# Antibody Substitutions at the Interface with a Plasmid Stabilization Protein

The target is a bacterial plasmid stabilization protein: MKILFSKKAEKYLASLPPRIALHILDRIQKIPEGDIKPLSGRKGEYRLRMGKYRVLFFIEKEDIYVVKIDTRGDIYKH

The starting antibody Fv, with each chain numbered sequentially, is: VH: QVQLKESGPDLVQPSQTLSLTCTVSGFSLTSSFIHWVRQPPGKGLEWVGTLFSETLIYYNSALKSRLSISRDTSKNQVFLKLSSLETEDTAMYYCTRISYDSDDDSPTYYWGQGTSVTVSS VL: DIQMTQTTSSLSASLGDRVTFSCRASQDDSDWLNWYQQKPDGTVKLLIFYISKLHSGVPSRFSGSGSGTDYSLTIANLEQEDFATYFCQQLQVSQVTFGSGTKLEIK

In silico complex, binder last:
């Protein structure tokens, strides 16, 4: 099983405080553990939630492809 | 029991490529971060690079142009390759494991015994 | 890149003394600062993580403190096993930086 990161996901991780970024990375490595839900639409697309952070990924041939990482929009509405 | 064991040649010549292997047991590579760290004789510790995944790898900027780190999870091995060797690359080389232990946000650290590499003509 | 500075290369102390090691970061951008002990045989052991948290199995005579760019490790009531070299380390996603170390020698 491989875990592959998009450039967008890498850039976002580099913008975070290191303690938070490393915690997110640890949770990604433990997929399928955690708060994971499938996304409607495309098959094999999922969302991992960790506090205010959301990790979008898909699974192909048992490999995990991290597409992006962001914060939930409701945090920025205030 | 968690173990990390470094292996490779103990004597290499300048301009050659160093190839080191870290063989792990007692944990999963897919759930761990692996650092390579070196220590030149009589000097301090120097970070070489960190492997997070197959595509998320960071290198010491001073070494980056000569450095490659990879893993084979089916063999429980992490690899370090350092090309265009110089005598200043003489050091003890360590692999280390960092993993988070669940809910208390407490990291777990393990160090290998190290392997000695001498770069000399 | 971040630099970690340990200006003092060695300290001398006696059993039972209290000693403090200093470490300075070139930038204030991480609270993940660790302290390590390296014995003369090369064995490296984590003592403190996240500036002040004791790693499992580390005696309570060890403590860490600091904020911003200035960090300290303190050993109270020195014991014979404590004569070793002490390194600080700042951990980032894209880089890891060690200080040059401070050797603690018996007086």
């Amino acid at each position: 099983m491989k875990i592959l990161f998009s450039k967008k996901a890498e850039k976002y991780l580099a913008s975070l405080p290191p303690r938070i970024a490393l915690h997110i990375l640890d949770r990604i490595q433990k997929i399928p553990e955690g708060d994971i839900k499938p996304l409607s639409g495309r098959k094999g697309e999922y969302r991992l939630r960790m506090g205010k952070y959301r990790v979008l990924f898909f699974i192909e041939k048992e490999d995990i492809y991290v597409v992006k990482i962001d914060t939930r929009g409701d945090i920025y509405k205030h | 029991q968690v173990q990390l064991k470094e292996s490779g040649p103990d004597l290499v010549q300048p301009s050659q490529t160093l190839s080191l292997t870290c063989t792990v047991s007692g944990f999963s590579l897919t759930s761990s971060f692996i650092h390579w760290v070196r220590q030149p004789p009589g000097k301090g510790l120097e970070w070489v690079g960190t492997l997070f995944s197959e595509t998320l790898i960071y290198y010491n900027s001073a070494l980056k142009s000569r450095l490659s780190i990879s893993r084979d999870t089916s063999k429980n091995q992490v690899f370090l390759k350092l090309s265009s060797l110089e005598t200043e690359d003489t050091a003890m080389y360590y692999c280390t494991r960092i993993s988070y232990d669940s809910d208390d946000d407490s990291p777990t650290y393990y160090w290998g015994q190290g392997t000695s590499v001498t770069v000399s003509s | 890149d971040i630099q970690m500075t340990q200006t003092t290369s060695s300290l001398s102390a006696s059993l039972g003394d209290r000693v403090t090691f200093s470490c300075r970061a070139s930038q204030d951008d991480s609270d993940w600062l660790n302290w390590y002990q390296q014995k003369p045989d090369g064995t490296v052991k984590l003592l403190i993580f996240y500036i002040s948290k004791l790693h499992s199995g580390v005696p309570s005579r060890f403590s860490g403190s600091g904020s911003g760019t200035d960090y300290s490790l303190t050993i109270a009531n020195l014991e014979q096993e404590d004569f070793a070299t002490y390194f600080c380390q700042q951990l980032q996603v894209s880089q890891v930086t060690f200080g040059s170390g401070t050797k603690l020698e018996i007086k």

All structures and binding effects described here are computed predictions, and none has been measured.

## The heavy-chain loops and neighbouring light-chain contacts

Once heavy glutamate 54 to methionine and heavy aspartate 105 to threonine are introduced, the predicted interaction is severely undermined, and the starting design remains the running best. Heavy Glu54 originally rests against target Lys2 and hydrogen-bonds to the target Ile3 backbone, while heavy Asp105 forms a salt bridge with target Arg19 and a hydrogen bond with target His23. The candidate cannot be placed reliably, and either lost carboxylate could be responsible.

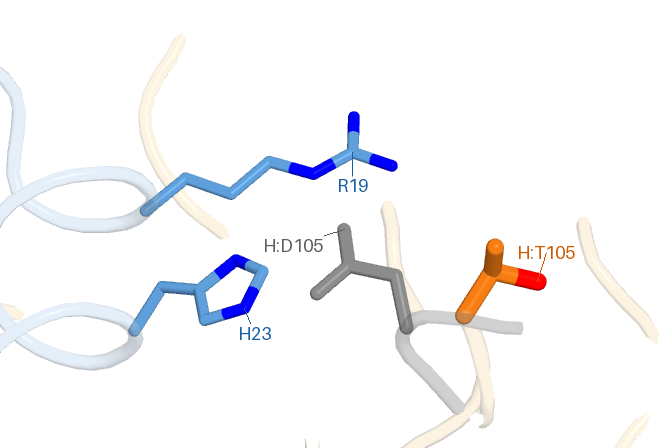
Heavy aspartate 105 to threonine is overlaid on the earlier pose, with the old side chain gray, the new one orange, and target Arg19 and His23 blue. Dashes in these pictures mark polar contacts in a single prediction; the discussion ignores those that don't recur across predictions.

Heavy tyrosine 100 to glycine with light valine 93 to serine is predicted to be strongly affinity-reducing. In the running best, heavy Tyr100 lies across target Leu22, His23 and Asp26, and light Val93 also meets that leucine. Both substitutions remove nonpolar surface facing the target helix, which may explain why no dependable bound arrangement emerges.

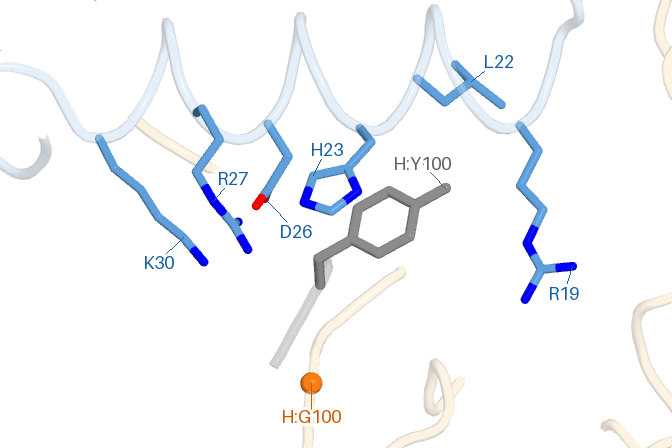
Heavy tyrosine 100 to glycine is overlaid on the earlier pose near target Leu22, His23 and Asp26.

As far as predicted binding goes, heavy tyrosine 100 to leucine with light tyrosine 50 to isoleucine is roughly neutral, and neither is kept. Heavy Leu100 retains only the contact with target Leu22, while light Ile50 takes over the tyrosine's contact with target Arg19. Neither aromatic ring appears essential when an aliphatic side chain replaces it.

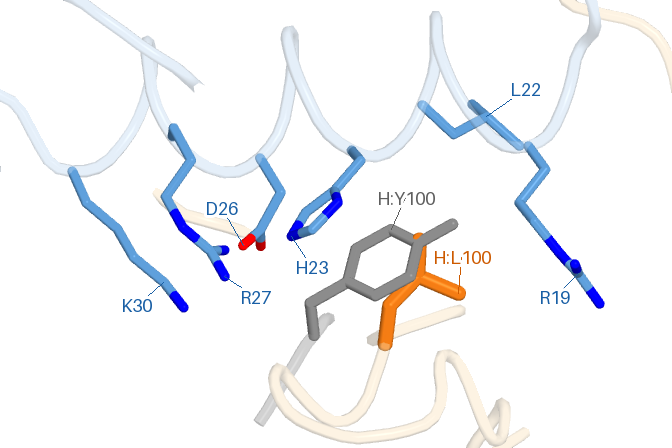
Heavy tyrosine 100 to leucine is shown with target Leu22, His23, Asp26 and Lys30.

For this binder, heavy glutamate 54 to alanine with light valine 93 to glycine is expected to hinder binding greatly. The shortened residues previously reached target Lys2, Ile3 and Leu22, and the candidate has no trustworthy placement. Both positions have now figured in separate large losses, although neither has been changed alone.

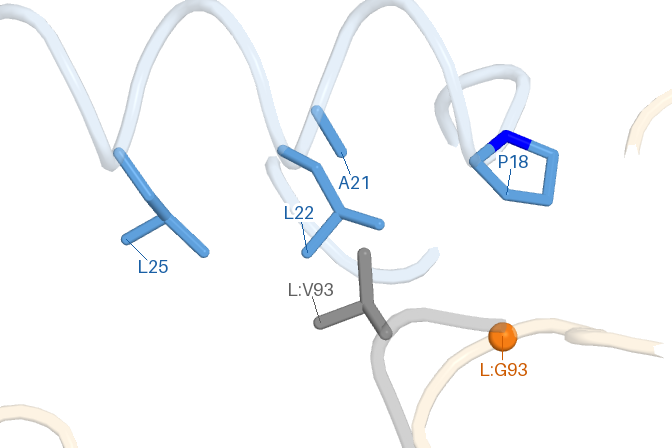
Light valine 93 to glycine is overlaid on the earlier pose beside target Pro18, Ala21, Leu22 and Leu25.

With heavy threonine 30 to serine and heavy tyrosine 100 to valine, the modelled interaction is preserved much as in the running best, which stays unchanged. Heavy Ser30 gives up target Met1 and only grazes target Ile3 and Gln29, while heavy Val100 keeps just target His23. The tyrosine's broad footprint again seems dispensable.

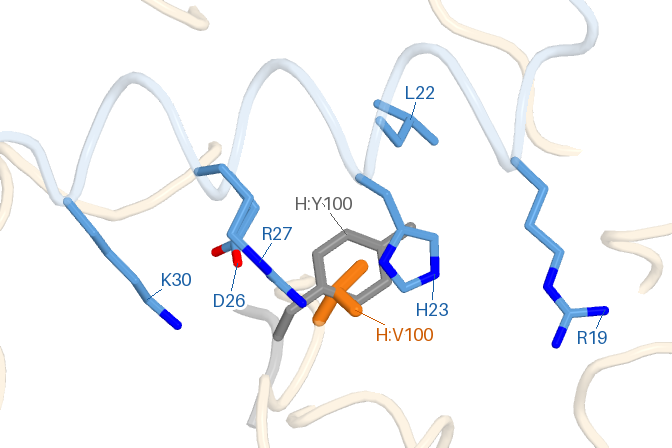
Heavy tyrosine 100 to valine is shown with target Leu22, His23 and Asp26.

## Around target Gln29 and Pro18

Heavy phenylalanine 52 to tyrosine with heavy threonine 108 to valine is computed to be affinity-enhancing, and this candidate becomes the running best. Like the phenylalanine, heavy Tyr52 in CDR-H2 covers target Leu22 and Leu25 and donates or accepts a backbone hydrogen bond with target Gln29. Heavy position 108 has no persistent target contact before or after, so the contacts do not explain the gain.

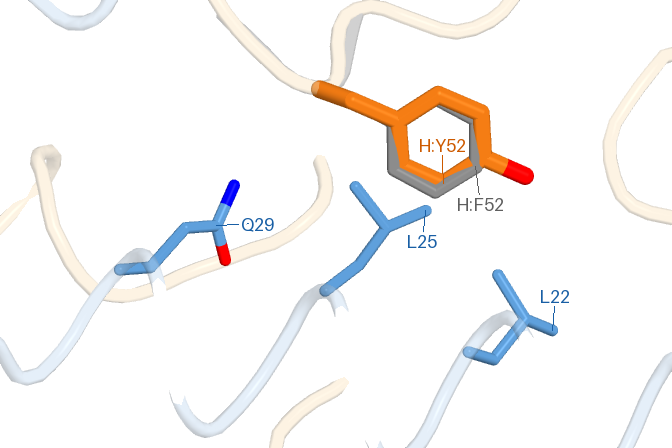
Heavy phenylalanine 52 to tyrosine is shown with target Leu22, Leu25 and Gln29.

For predicted binding, heavy phenylalanine 33 to lysine with heavy tyrosine 58 to histidine is highly detrimental. Heavy Phe33 sits against target Leu22, Leu25 and Gln29, whereas heavy Tyr58 merely brushes target Glu10. Burying a charge beside the leucines is a plausible cost, but the new complex is too uncertain to confirm this.

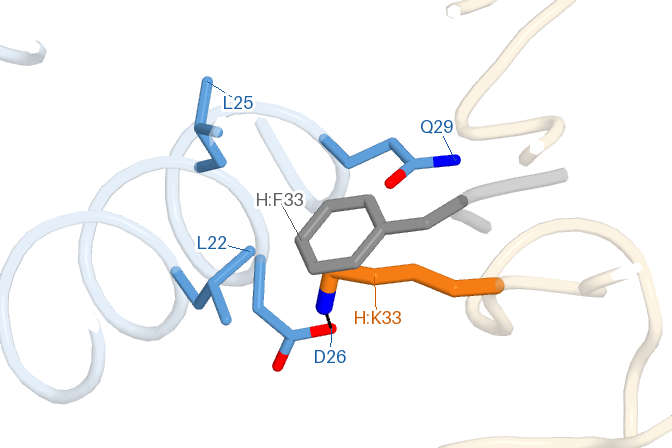
Heavy phenylalanine 33 to lysine is shown with target Leu22, Leu25, Asp26 and Gln29.

Heavy threonine 30 to serine with light glutamine 92 to leucine is predicted to help binding, and both are carried forward. Light Leu92 settles against target Pro18, which the glutamine scarcely reached, while heavy Ser30 loosens the contact with target Met1. Since the serine also appeared in a neutral candidate, nonpolar packing against the proline ring is the likelier source of the gain.

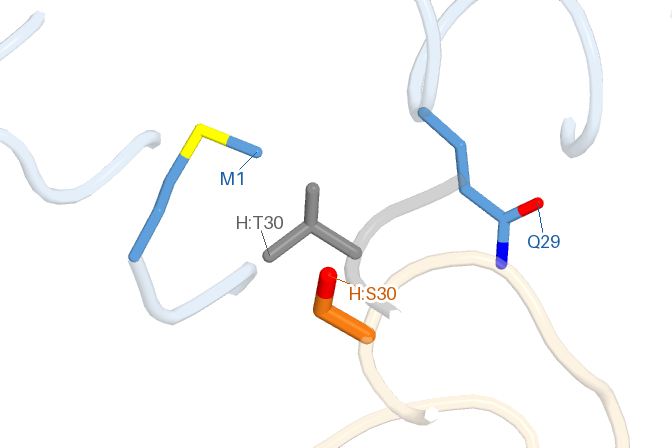
Heavy threonine 30 to serine is shown with target Met1 and Gln29.

Once light tryptophan 32 to phenylalanine and light tyrosine 50 to aspartate are made, the computed interaction is undermined. Light Trp32 spans target Pro18, Arg19 and Leu22, but the smaller ring meets target Pro17 instead, and light Asp50 loses target Arg19 despite its complementary charge. The binder shifts, moving heavy Phe33 from target Gln29 toward Pro18 and Ala21 and detaching heavy Ser53 from target Ile3. Light-chain packing may therefore help orient the whole Fv.

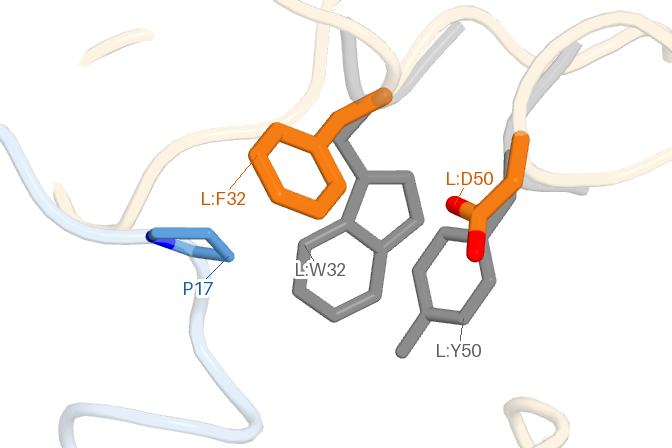
Light tryptophan 32 to phenylalanine and light tyrosine 50 to aspartate are shown with target Pro17, the old binder overlaid on the new pose.

Heavy serine 32 to threonine with light tyrosine 50 to arginine is modelled as affinity-reducing. Heavy Thr32 loses the serine's faint contact with target Gln29, light Arg50 no longer lies against target Arg19, and light Val93 parts from target Pro18. Repulsion between the arginines may contribute.

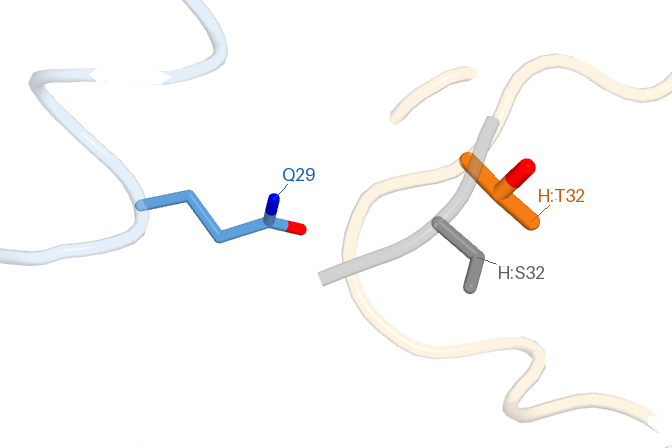
Heavy serine 32 to threonine is shown with target Gln29.

## The central helix and the strand edge

As far as binding the target goes, heavy phenylalanine 33 to valine with heavy tyrosine 100 to arginine is predicted to be severely detrimental. Heavy Val33 makes no lasting contact where the ring met target Leu22, Leu25 and Gln29. Heavy Arg100 keeps target His23 and Asp26 but also leaves Leu22. Hydrogen bonds from heavy Glu54 to target Ile3 and from heavy Ser102 to target Asp26 disappear too, suggesting that packing is lost without compensation.

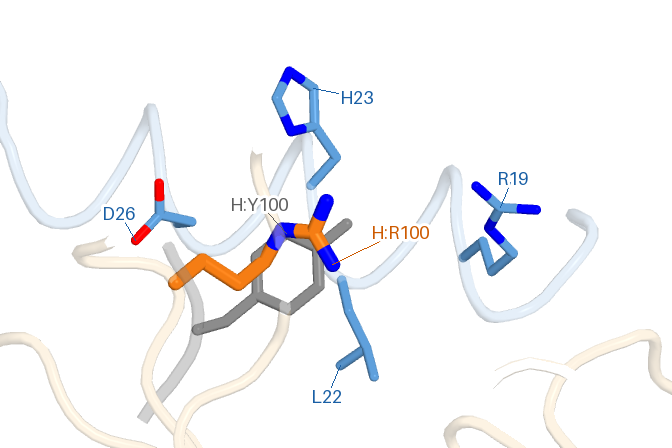
Heavy tyrosine 100 to arginine is shown with target Arg19, Leu22, His23 and Asp26.

For this binder, heavy phenylalanine 33 to threonine with heavy tyrosine 100 to isoleucine helps predicted binding, giving a new running best. Heavy Thr33 also surrenders the leucine contacts, but it hydrogen-bonds to target Gln29, as the backbones of heavy Ser32 and Tyr52 now do. Heavy Ile100 leaves target Leu22, keeps His23 and Asp26, and adds backbone hydrogen bonds to target Asp26 and Lys30. Threonine resembles valine in size, so its hydroxyl may make the difference, although the partner at heavy position 100 differs as well.

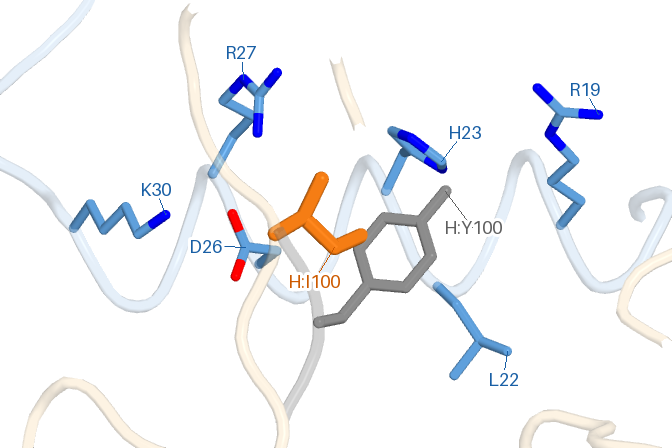
Heavy tyrosine 100 to isoleucine is shown with target Leu22, His23, Asp26 and Lys30.

After heavy serine 32 to tyrosine and heavy glutamate 54 to glycine, the predicted interaction is weakened. Heavy Tyr32 trades the backbone hydrogen bond to target Gln29 for contact with target Lys30. Heavy Gly54 releases target Lys2 and Ile3, and heavy Thr55 switches its hydrogen bond from the backbone of target Phe5 to that of Ile3. Disturbance of either the strand edge or the glutamine's bonds could account for the loss.

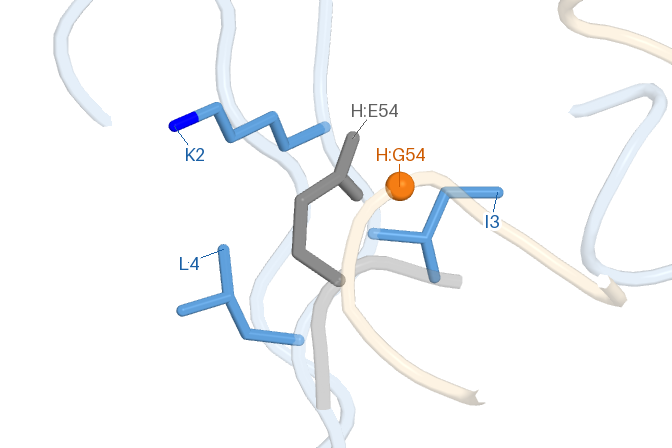
Heavy glutamate 54 to glycine is shown with target Lys2, Ile3 and Leu4.

## CDR-H3 and the adjoining light chain

Heavy serine 102 to valine with light tyrosine 50 to arginine is expected to be affinity-reducing. Heavy Val102 meets target His23, Asp26 and Arg27, where the serine only skimmed the last. However, light Arg50 replaces packing against target Arg19 and a hydrogen bond to target His23 with a positive charge beside Arg19, and light Trp32 loses target Leu22. These costs may mask any benefit from the valine.

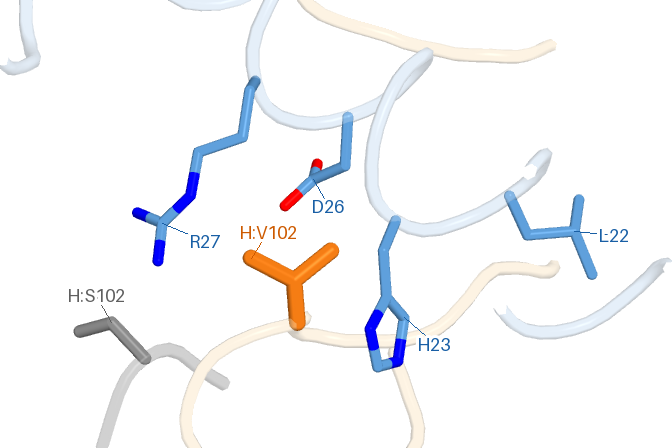
Heavy serine 102 to valine is shown with target His23, Asp26 and Arg27, the old binder overlaid on the new pose.

In terms of computed binding, heavy serine 99 to aspartate with heavy aspartate 103 to tyrosine is beneficial, and both enter the running best. Heavy Asp103 had no stable partner, whereas Tyr103 lies against target Arg27 and Lys30 and hydrogen-bonds to the target Gly34 backbone. Those long side chains offer a ring useful packing surface. Heavy Asp99 turns a glancing contact with target Asp26 into a close approach of like charges, so the tyrosine is the more plausible contributor.

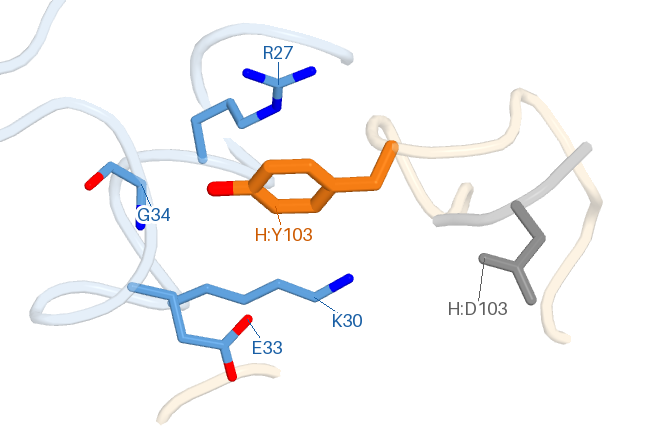
Heavy aspartate 103 to tyrosine is shown with target Arg27, Lys30, Glu33 and Gly34, the old binder overlaid on the new pose.

Heavy aspartate 105 to tryptophan with light leucine 91 to asparagine is predicted to hinder binding greatly, and neither is kept. Heavy Trp105 touches target Arg19 and His23 but forfeits the hydrogen bond to the histidine. Light Asn91 only brushes target Pro18 and Leu22, where the leucine packed against the latter, and light Val93 loses target Leu25. Added bulk apparently cannot offset the lost hydrogen bond and nonpolar packing.

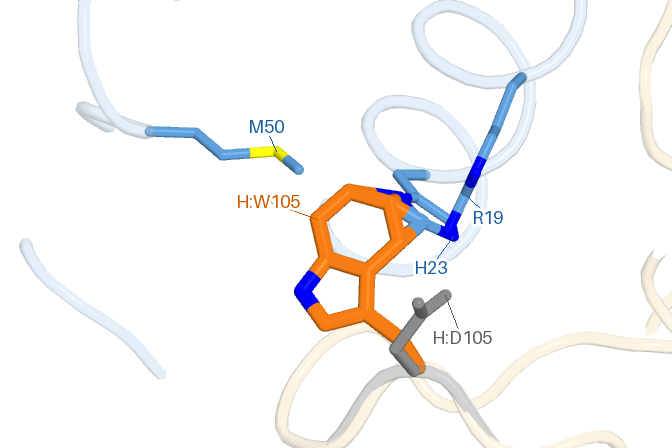
Heavy aspartate 105 to tryptophan is shown with target Arg19, His23 and Met50.

## The interface as a whole

The overall best design, predicted to bind far better than the start, carries heavy Ser30, Thr33, Tyr52, Asp99, Ile100, Tyr103 and Val108 together with light Leu92: VH: QVQLKESGPDLVQPSQTLSLTCTVSGFSLSSSTIHWVRQPPGKGLEWVGTLYSETLIYYNSALKSRLSISRDTSKNQVFLKLSSLETEDTAMYYCTRIDIDSYDDSPVYYWGQGTSVTVSS VL: DIQMTQTTSSLSASLGDRVTFSCRASQDDSDWLNWYQQKPDGTVKLLIFYISKLHSGVPSRFSGSGSGTDYSLTIANLEQEDFATYFCQQLLVSQVTFGSGTKLEIK

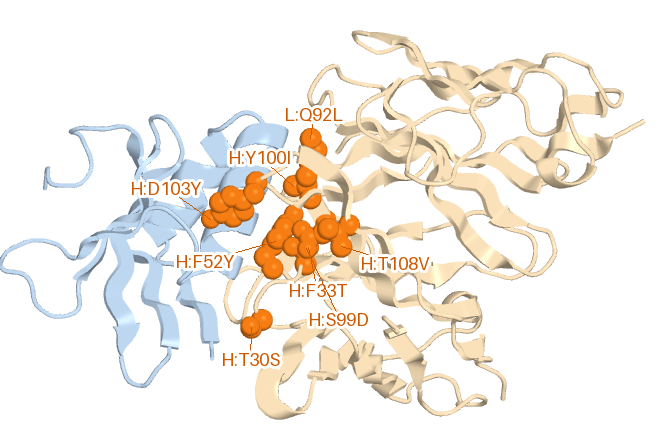
The final complex shows the target in pale blue, the binder in pale orange and the substituted side chains as orange spheres.

Because substitutions come in pairs, preferences at single positions remain inferences. The predictions favor nonpolar cover for target Pro18, Leu22 and Leu25, supplied by heavy Tyr52 and Leu56 and by light Trp32, Leu91, Leu92 and Val93. Around this patch they favor hydrogen bonding: heavy Ser53, Glu54 and Thr55 to the target strand backbone, heavy Ser32 and Thr33 to target Gln29, and heavy Asp105 to target His23. Further along the helix, the favored CDR-H3 combines hydrophobic heavy Ile100, hydrogen-bonding heavy Ser102 and aromatic heavy Tyr103, which reaches target Arg27 and Lys30.

The predictions disfavor candidates that replace heavy Glu54 or Asp105, enlarge heavy Ser32, or strip nonpolar bulk from light positions 32, 91 or 93. The same holds for lysine or valine at heavy position 33 and for glycine or arginine at heavy position 100. At light position 50, they favor an uncharged side chain that lies against target Arg19 over a charge of either sign.